# Designing a minibinder against a Vibrionaceae GDP-mannose pyrophosphatase

Target sequence: MLNIMELPMSTKTLYQWKCFSIEQEHHQLPDGRNIEFTTVKHPGAVIIVPINHSGDLVLVHQYRPAIKQWILEFPAGTLESKEDILNCAKRELAEEVNLKAESWQSLGELLPVPGFCDEVQYLFLAQGLSETAGELDDDEVIEVVTMSVNEFEQKVLKNEIQDGKTLATYLKIKMMGIV

Starting binder: MTLREQLEELFGKDDPDMQKLIDLMVDLVEEYEAAENSEEDSRKFANKAQAISYALNLLQAYKYGRPH

Computed backbone of the complex, before any changes:
Amino acid sequence: MLNIMELPMSTKTLYQWKCFSIEQEHHQLPDGRNIEFTTVKHPGAVIIVPINHSGDLVLVHQYRPAIKQWILEFPAGTLESKEDILNCAKRELAEEVNLKAESWQSLGELLPVPGFCDEVQYLFLAQGLSETAGELDDDEVIEVVTMSVNEFEQKVLKNEIQDGKTLATYLKIKMMGIV
Amino acid sequence: MTLREQLEELFGKDDPDMQKLIDLMVDLVEEYEAAENSEEDSRKFANKAQAISYALNLLQAYKYGRPH
Repeated sequence: MLNIMELPMSTKTLYQWKCFSIEQEHHQLPDGRNIEFTTVKHPGAVIIVPINHSGDLVLVHQYRPAIKQWILEFPAGTLESKEDILNCAKRELAEEVNLKAESWQSLGELLPVPGFCDEVQYLFLAQGLSETAGELDDDEVIEVVTMSVNEFEQKVLKNEIQDGKTLATYLKIKMMGIV
Repeated sequence: MTLREQLEELFGKDDPDMQKLIDLMVDLVEEYEAAENSEEDSRKFANKAQAISYALNLLQAYKYGRPH
């Protein structure tokens, strides 16, 4: 008689590179079935909505080689190993747009690829903005862009905001009445 | 072109971290093509191939672009 409780239970690391891995595991579904499933393990990311004193949004205009285009995005970045999530948001705001903020508010989370990747994108509102030292060269493939809420919404209507995480985060701040 | 040559054209051939992922994909496809596959085997193959493909793109973004 087969005893399922005595079968080897394993998580196999198929690949490991710094901050992410591919893990294969035996998993029991809520209906009791046992399956083998392979997941990309991701450290997570932050997305920041910077709003200045005029009520304008601060974005980046970023070149994406995969689509050979410049697109508009909210500032975002990947968590480093064991990095506190809010500290990551502060670091990324400084690194990407040369700003610091007096006020930070969690806007919740996004799951960009839940079908096979455990990435969580942590969303933040940043207000009380002032300049700080950044690490980005103004001549690189990333530019800081400031625009009004109305200008942003007009771009959404014209399909000029195509970045998924940017659209999803904007939906949240709109539904919350922040804009 | 072989699968390896196609992946090397897309992701480069001189990066050992990339080569390990390419090896993983090549091995997976060769194993799948060499066997009779049940419906469950095909689902496992699709899941694994999707994960490895995503990891190839993620590694490329980390090394040569901006992941976010």

All structures and binding outcomes here were computed predictions, and none was measured experimentally.

## The aromatic strand and the binder's tail

The first candidate, p.Lys63Arg, left the modelled interface essentially unchanged. Arginine lay against the target's Trp17 just as lysine had, suggesting that either long, basic side chain could cover the ring. The starting design remained the running best.

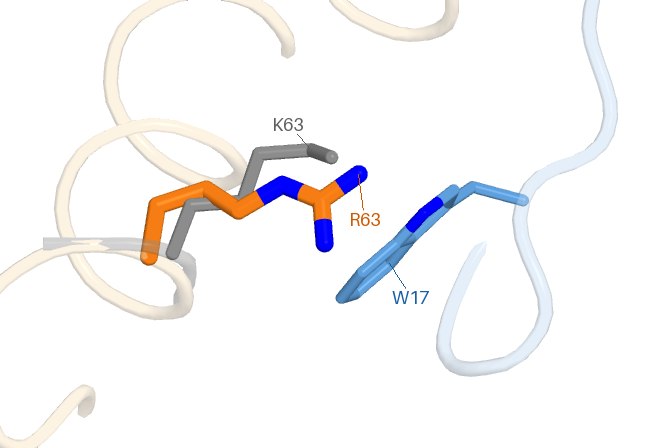
The p.Lys63Arg change beside target Trp17, with the old side chain gray, the new one orange and target residues blue, as in all close-ups. Throughout, dashed lines are the polar contacts of just the one model drawn; the description keeps to bonds found in a majority of the models.

With p.Lys20Gly + p.Leu21Phe + p.Lys63Asn, the modelled interface deteriorated. The binder's Lys20 and Leu21, in helix 2, had both rested on target Tyr15, and its Lys63 on target Trp17. No reliable pose emerged, perhaps because those rings lost their cover or glycine loosened the helix.

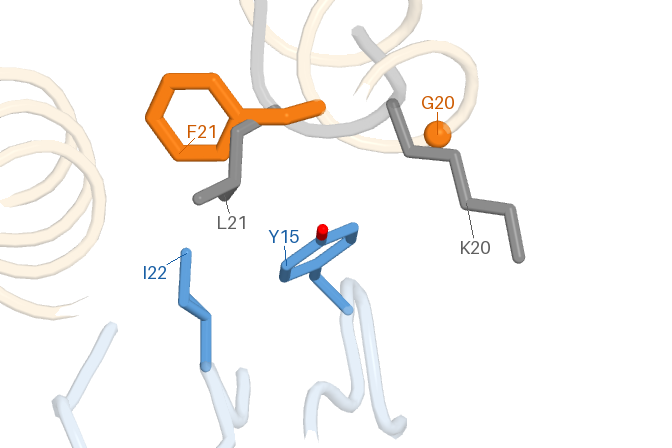
The p.Leu21Phe and p.Lys20Gly changes near target Tyr15 and Ile22.

On its own, p.Leu21Arg also made the modelled interface deteriorate, leaving the binder without a convincing placement. A charged group was probably a poor substitute for leucine's compact hydrocarbon against target Tyr15.

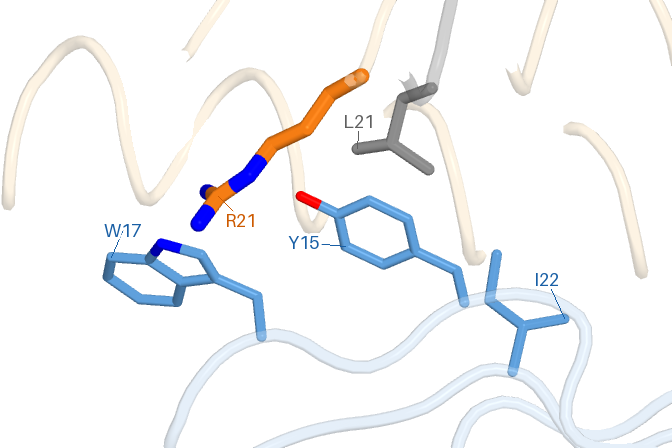
The p.Leu21Arg variant laid onto the earlier pose, with target Tyr15, Trp17 and Ile22.

The modelled interface deteriorated with p.Arg66Gln, in the binder's tail. Arginine had lain along target Gln62, made a backbone hydrogen bond to target Arg64 and formed a salt bridge with target Glu96. Neutral glutamine could not supply that bridge, a plausible reason why the pose became uncertain.

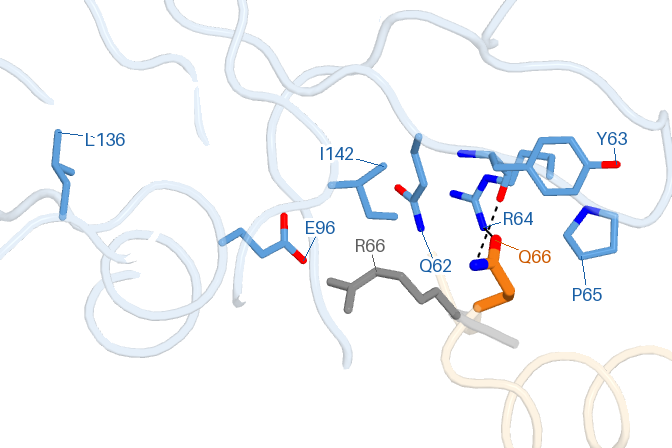
The p.Arg66Gln change among target Gln62, Arg64 and Glu96.

Next came p.Asp17Glu + p.Lys44Arg + p.Gln50Tyr, and the modelled interface deteriorated. The binder's Asp17 had hydrogen-bonded to target Tyr15 and Trp17; in helix 3, its Lys44 had grazed target Glu36 and its Gln50 had leaned on target Phe116. With no dependable pose, the cause stayed unresolved, and the starting design stood.

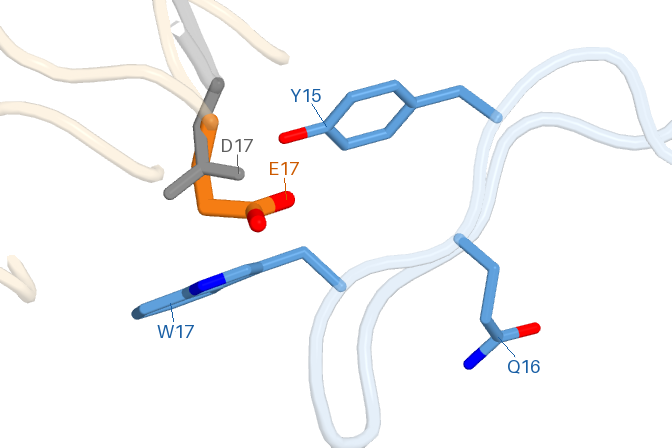
The p.Asp17Glu change beside target Tyr15, Gln16 and Trp17.

For p.Asp17Glu + p.Leu59Val + p.His68Tyr, the modelled interface improved. At the binder's tip, Tyr68 kept histidine's contacts with target Ala45, Ala76, Gly77, Arg64 and Glu119, though not Thr78. It also reached target Lys165 and added hydrogen bonds to target Gln121 and, through the backbone, Gln62. The longer, hydroxyl-tipped ring seemed to suit this partly polar pocket.

The binder's Glu17 traded a hydrogen bond with target Trp17 for one with Tyr15, while its Val59 touched those same rings but lost target Phe20. No single change could take the credit, and all three were carried forward as the running best.

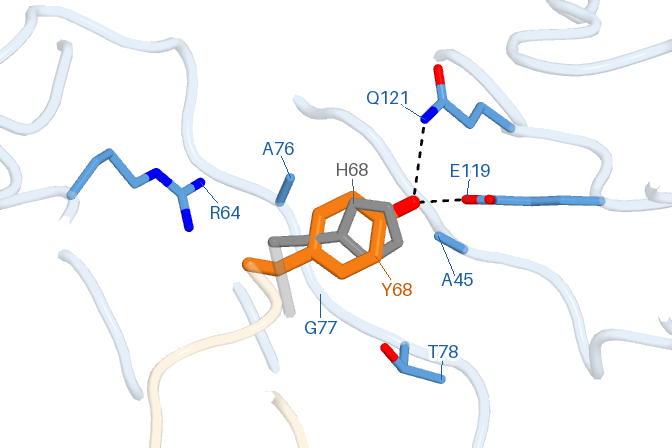
The p.His68Tyr change among target Ala45, Arg64, Ala76, Gly77, Glu119 and Gln121.

## Helices 2 and 3 against the target's sheet

The modelled interface deteriorated sharply with p.Glu17Arg + p.Asn47Tyr + p.Leu58Val, which gave no trustworthy pose. The candidate reversed the charge beside target Trp17, removed the amide that hydrogen-bonded to the backbone of target Thr38, and shortened the side chain against target Phe20 and His42. Any of these could have mattered.

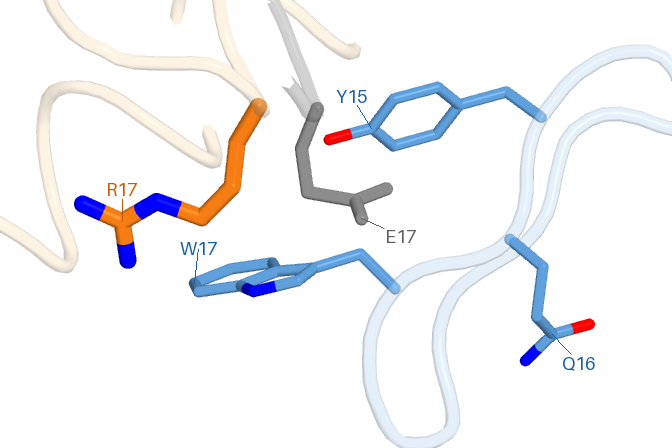
The p.Glu17Arg change near target Tyr15, Gln16 and Trp17.

With p.Leu24Met + p.Lys48Glu + p.Pro67Ala, the modelled interface improved greatly. The binder's Met24 kept leucine's contact with target Leu14 and extended to Tyr15, as a longer, flexible hydrophobic chain might. Its Glu48 hydrogen-bonded to target Gln24 and still met Thr38, though no longer Leu14. Its Ala67, like the proline, only brushed target Arg64. These modest shifts did not explain so large a gain. The three changes entered the running best together.

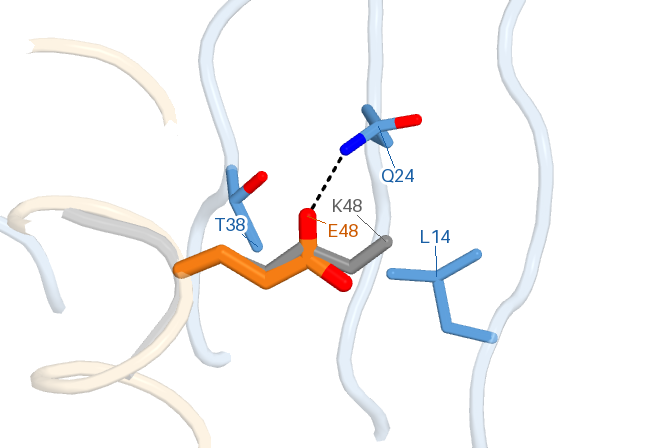
The p.Lys48Glu change with target Leu14, Gln24 and Thr38.

Under p.Met24Phe + p.Lys44Asn + p.Asn47Leu, the modelled interface deteriorated badly and the placement became unreliable. A rigid ring may have fitted target Leu14 and Tyr15 less well than methionine. The candidate also lost the lysine beside target Glu36, and leucine's side chain could not hydrogen-bond to the backbone of target Thr38.

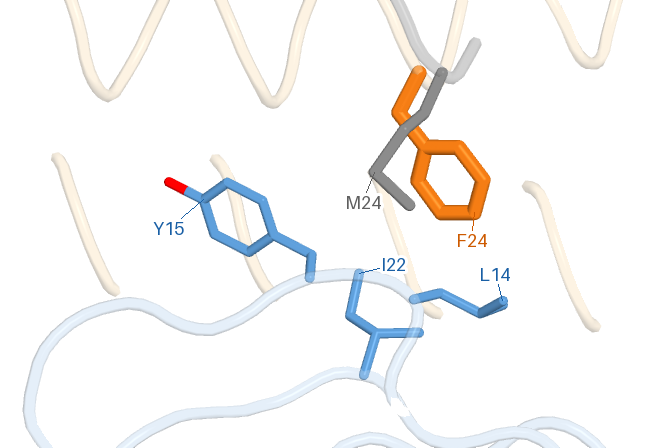
The p.Met24Phe change near target Leu14, Tyr15 and Ile22.

The combination p.Leu21Tyr + p.Asn47Tyr + p.Glu48Arg made the modelled interface deteriorate severely. Larger side chains replaced the leucine on target Tyr15, the asparagine on target Phe37 and Thr38, and the glutamate bonded to target Gln24. Crowding was possible, but there was no credible pose to confirm it.

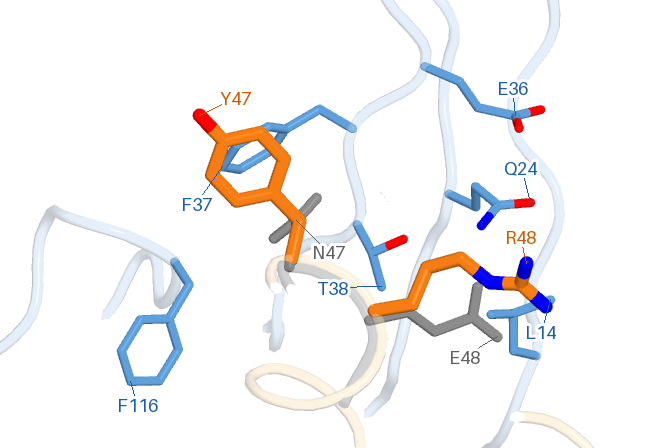
The p.Asn47Tyr and p.Glu48Arg changes laid onto the earlier pose, with target Gln24, Phe37 and Thr38.

After p.Met24Gln + p.Arg43Lys + p.Asn47Ser, the modelled interface deteriorated steeply, again without a settled pose. Glutamine brought polarity to the greasy contact with target Leu14. Lysine and serine could still donate hydrogen bonds, but perhaps lacked the reach or geometry with which the binder's Arg43 and Asn47 had met the backbone of target Glu36 and Thr38.

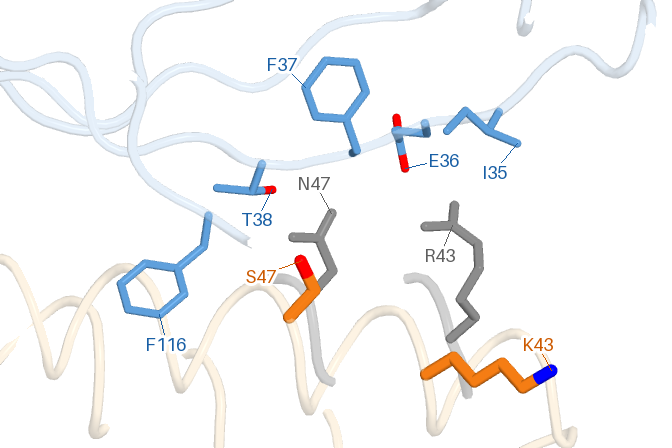
The p.Asn47Ser and p.Arg43Lys changes along target Glu36, Phe37 and Thr38.

## The tail pocket and the aromatic contacts

The modelled interface deteriorated greatly with p.Leu21Gln + p.Leu58Phe + p.Arg66Ile, and no firm pose remained. In the running best, the binder's Arg66 hydrogen-bonded to target Gln62 and paired with target Asp139, which isoleucine's side chain could not do. Polarity against target Tyr15 and extra bulk against target Phe20 and His42 may have added to the loss.

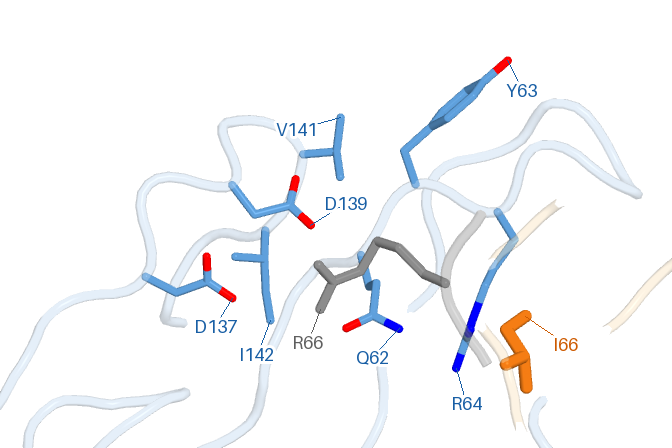
The p.Arg66Ile change laid onto the earlier pose, with target Gln62, Arg64 and Asp139.

Restoring three starting residues through p.Glu17Asp + p.Val59Leu + p.Tyr68His made the modelled interface deteriorate. The binder's Asp17 gained a hydrogen bond to target Trp17, and its Leu59 added target Tyr15. Its His68, however, touched only target Ala76 and Gly77, without any of tyrosine's hydrogen bonds. That pointed to the tail as the likeliest cause, without isolating it.

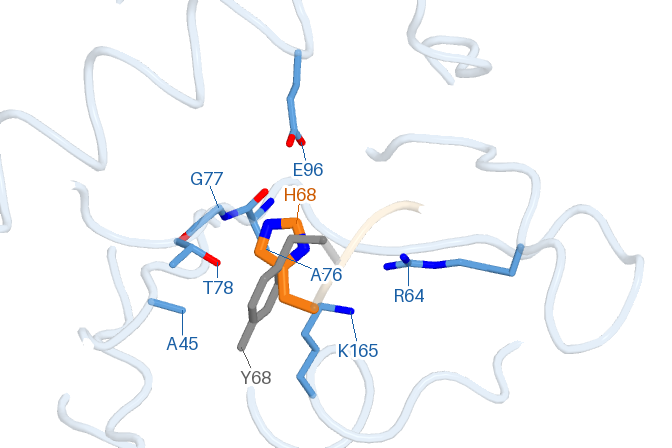
The p.Tyr68His change among target Ala45, Arg64, Ala76, Gly77 and Lys165.

With p.Glu17Asp + p.Leu21Tyr + p.Ile52Phe, the modelled interface deteriorated heavily and the pose was lost. Aspartate had bound in a defined pose before, so suspicion fell more on the new rings. One replaced the leucine on target Tyr15, and the other an isoleucine that had scarcely reached target Ile22.

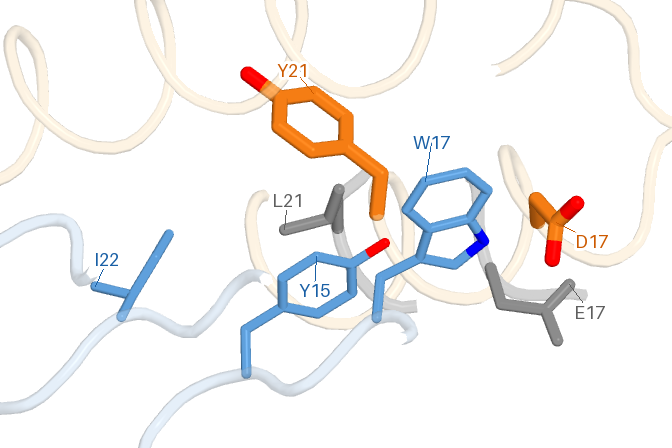
The p.Glu17Asp and p.Leu21Tyr changes near target Tyr15, Trp17 and Ile22.

For p.Leu21Gln + p.Arg43Gln + p.Glu48Pro, the modelled interface deteriorated drastically, with no believable placement. The candidate gave up the leucine on target Tyr15, the arginine bonded to the backbone of target Glu36, and the glutamate bonded to target Gln24. Proline may also have distorted helix 3.

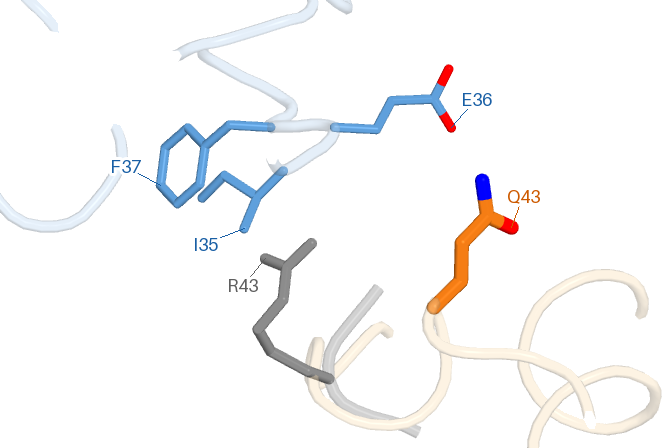
The p.Arg43Gln change laid onto the earlier pose, with target Ile35, Glu36 and Phe37.

## The face and end of helix 3

The modelled interface deteriorated sharply under p.Asn47Arg + p.Tyr62Leu + p.Tyr68Gln. The binder's Tyr62 had nestled against target Trp17 and Phe20 while hydrogen-bonding to Thr78, a double role leucine could not fill. The ring in the tail pocket and the asparagine at target Thr38 went too, so the uncertain pose had several possible causes.

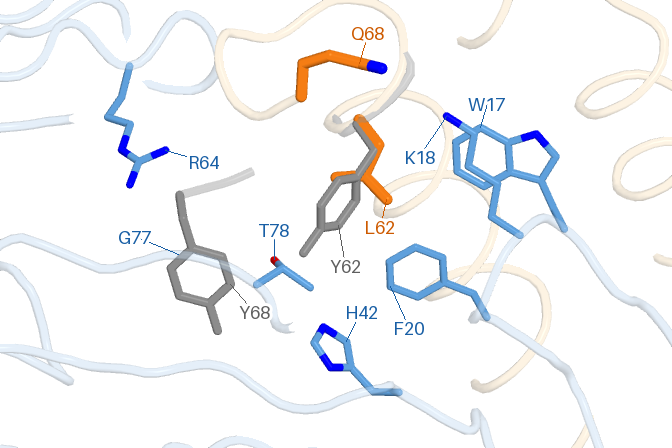
The p.Tyr68Gln and p.Tyr62Leu changes laid onto the earlier pose, with target Trp17, Phe20, Arg64, Gly77 and Thr78.

With p.Lys44Ile + p.Tyr54Ile + p.Leu58Ser, the modelled interface deteriorated greatly and could not be placed reliably. The binder's Tyr54 had covered target Val40, Phe116 and Cys117, and its Leu58 target Phe20 and His42. Smaller side chains probably left this largely hydrophobic patch underfilled, while isoleucine removed the positive charge beside target Glu36.

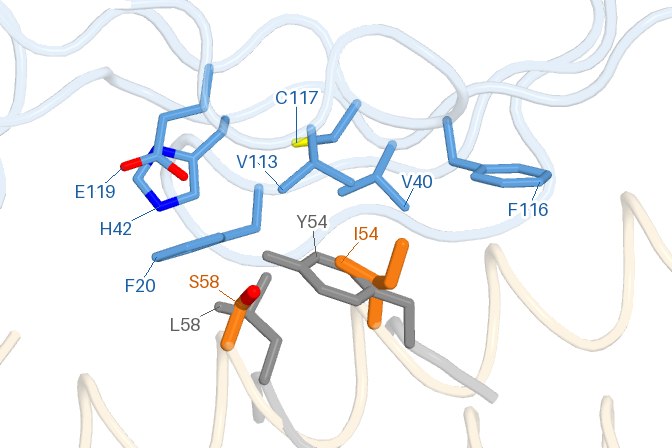
The p.Tyr54Ile and p.Leu58Ser changes among target Phe20, Val40, His42, Phe116 and Cys117.

When p.Val59Leu was made alone, the modelled interface improved. Valine had touched only target Trp17, whereas leucine spanned Trp17 and Phe20, apparently filling the space better. The binder's Ala55 now met target Phe20, its Tyr62 shifted from Phe20 to Cys19, and its Glu17 gained a hydrogen bond to Trp17. This candidate became the running best, and it suggested that valine had been a passenger in the earlier gain.

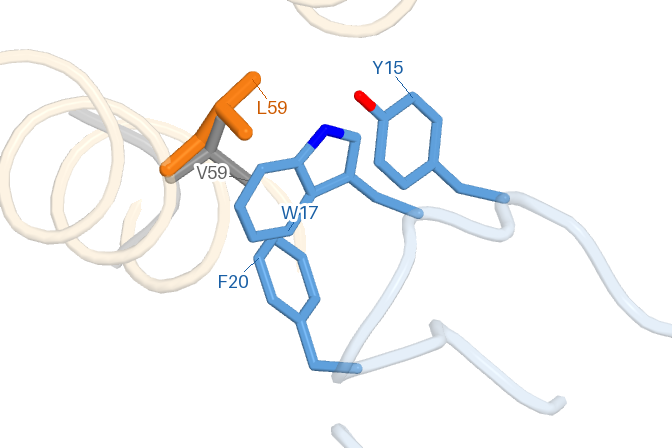
The p.Val59Leu change beside target Tyr15, Trp17 and Phe20.

## What the target wants from a binder

The best design overall carried p.Asp17Glu + p.Leu24Met + p.Lys48Glu + p.Pro67Ala + p.His68Tyr. Its modelled interface was confidently placed and greatly improved over the start.

Final binder: MTLREQLEELFGKDDPEMQKLIDMMVDLVEEYEAAENSEEDSRKFANEAQAISYALNLLQAYKYGRAY

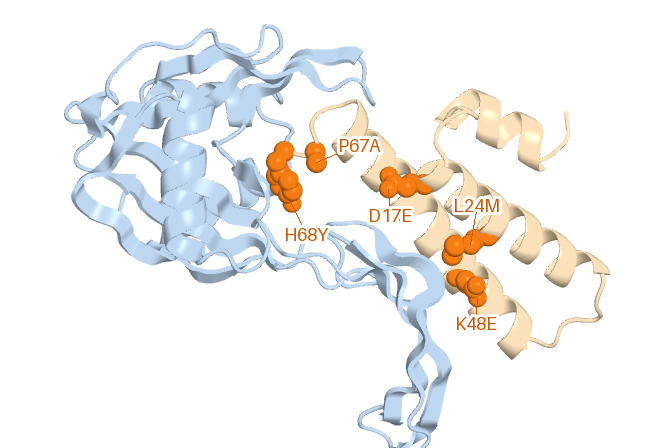
The final complex, with the target pale blue, the binder pale orange and the side chains that differ from the start as orange spheres.

The predictions favored hydrophobic cover for the target's Leu14, Tyr15, Trp17 and Phe20, supplied by the binder's Leu21, Met24, Leu58 and Leu59, with Glu17 hydrogen-bonding alongside. They also favored keeping the binder's Tyr54 over target Val40 and Phe116, and its Tyr62 between target Trp17 and Thr78.

Along the sheet, the favored designs used the binder's Arg43 and Asn47 to bond to the target's backbone, and Glu48 to meet target Gln24. In the tail, they had Arg66 near a target carboxylate and Tyr68 reaching target Glu119 and Gln121.

The clearest things to avoid, each tested alone, were arginine at binder position 21, glutamine at 66 and valine at 59, whereas position 63 accepted lysine or arginine. Every candidate that replaced the binder's Asn47 or Leu58 also fared much worse in the predictions, though always alongside other changes.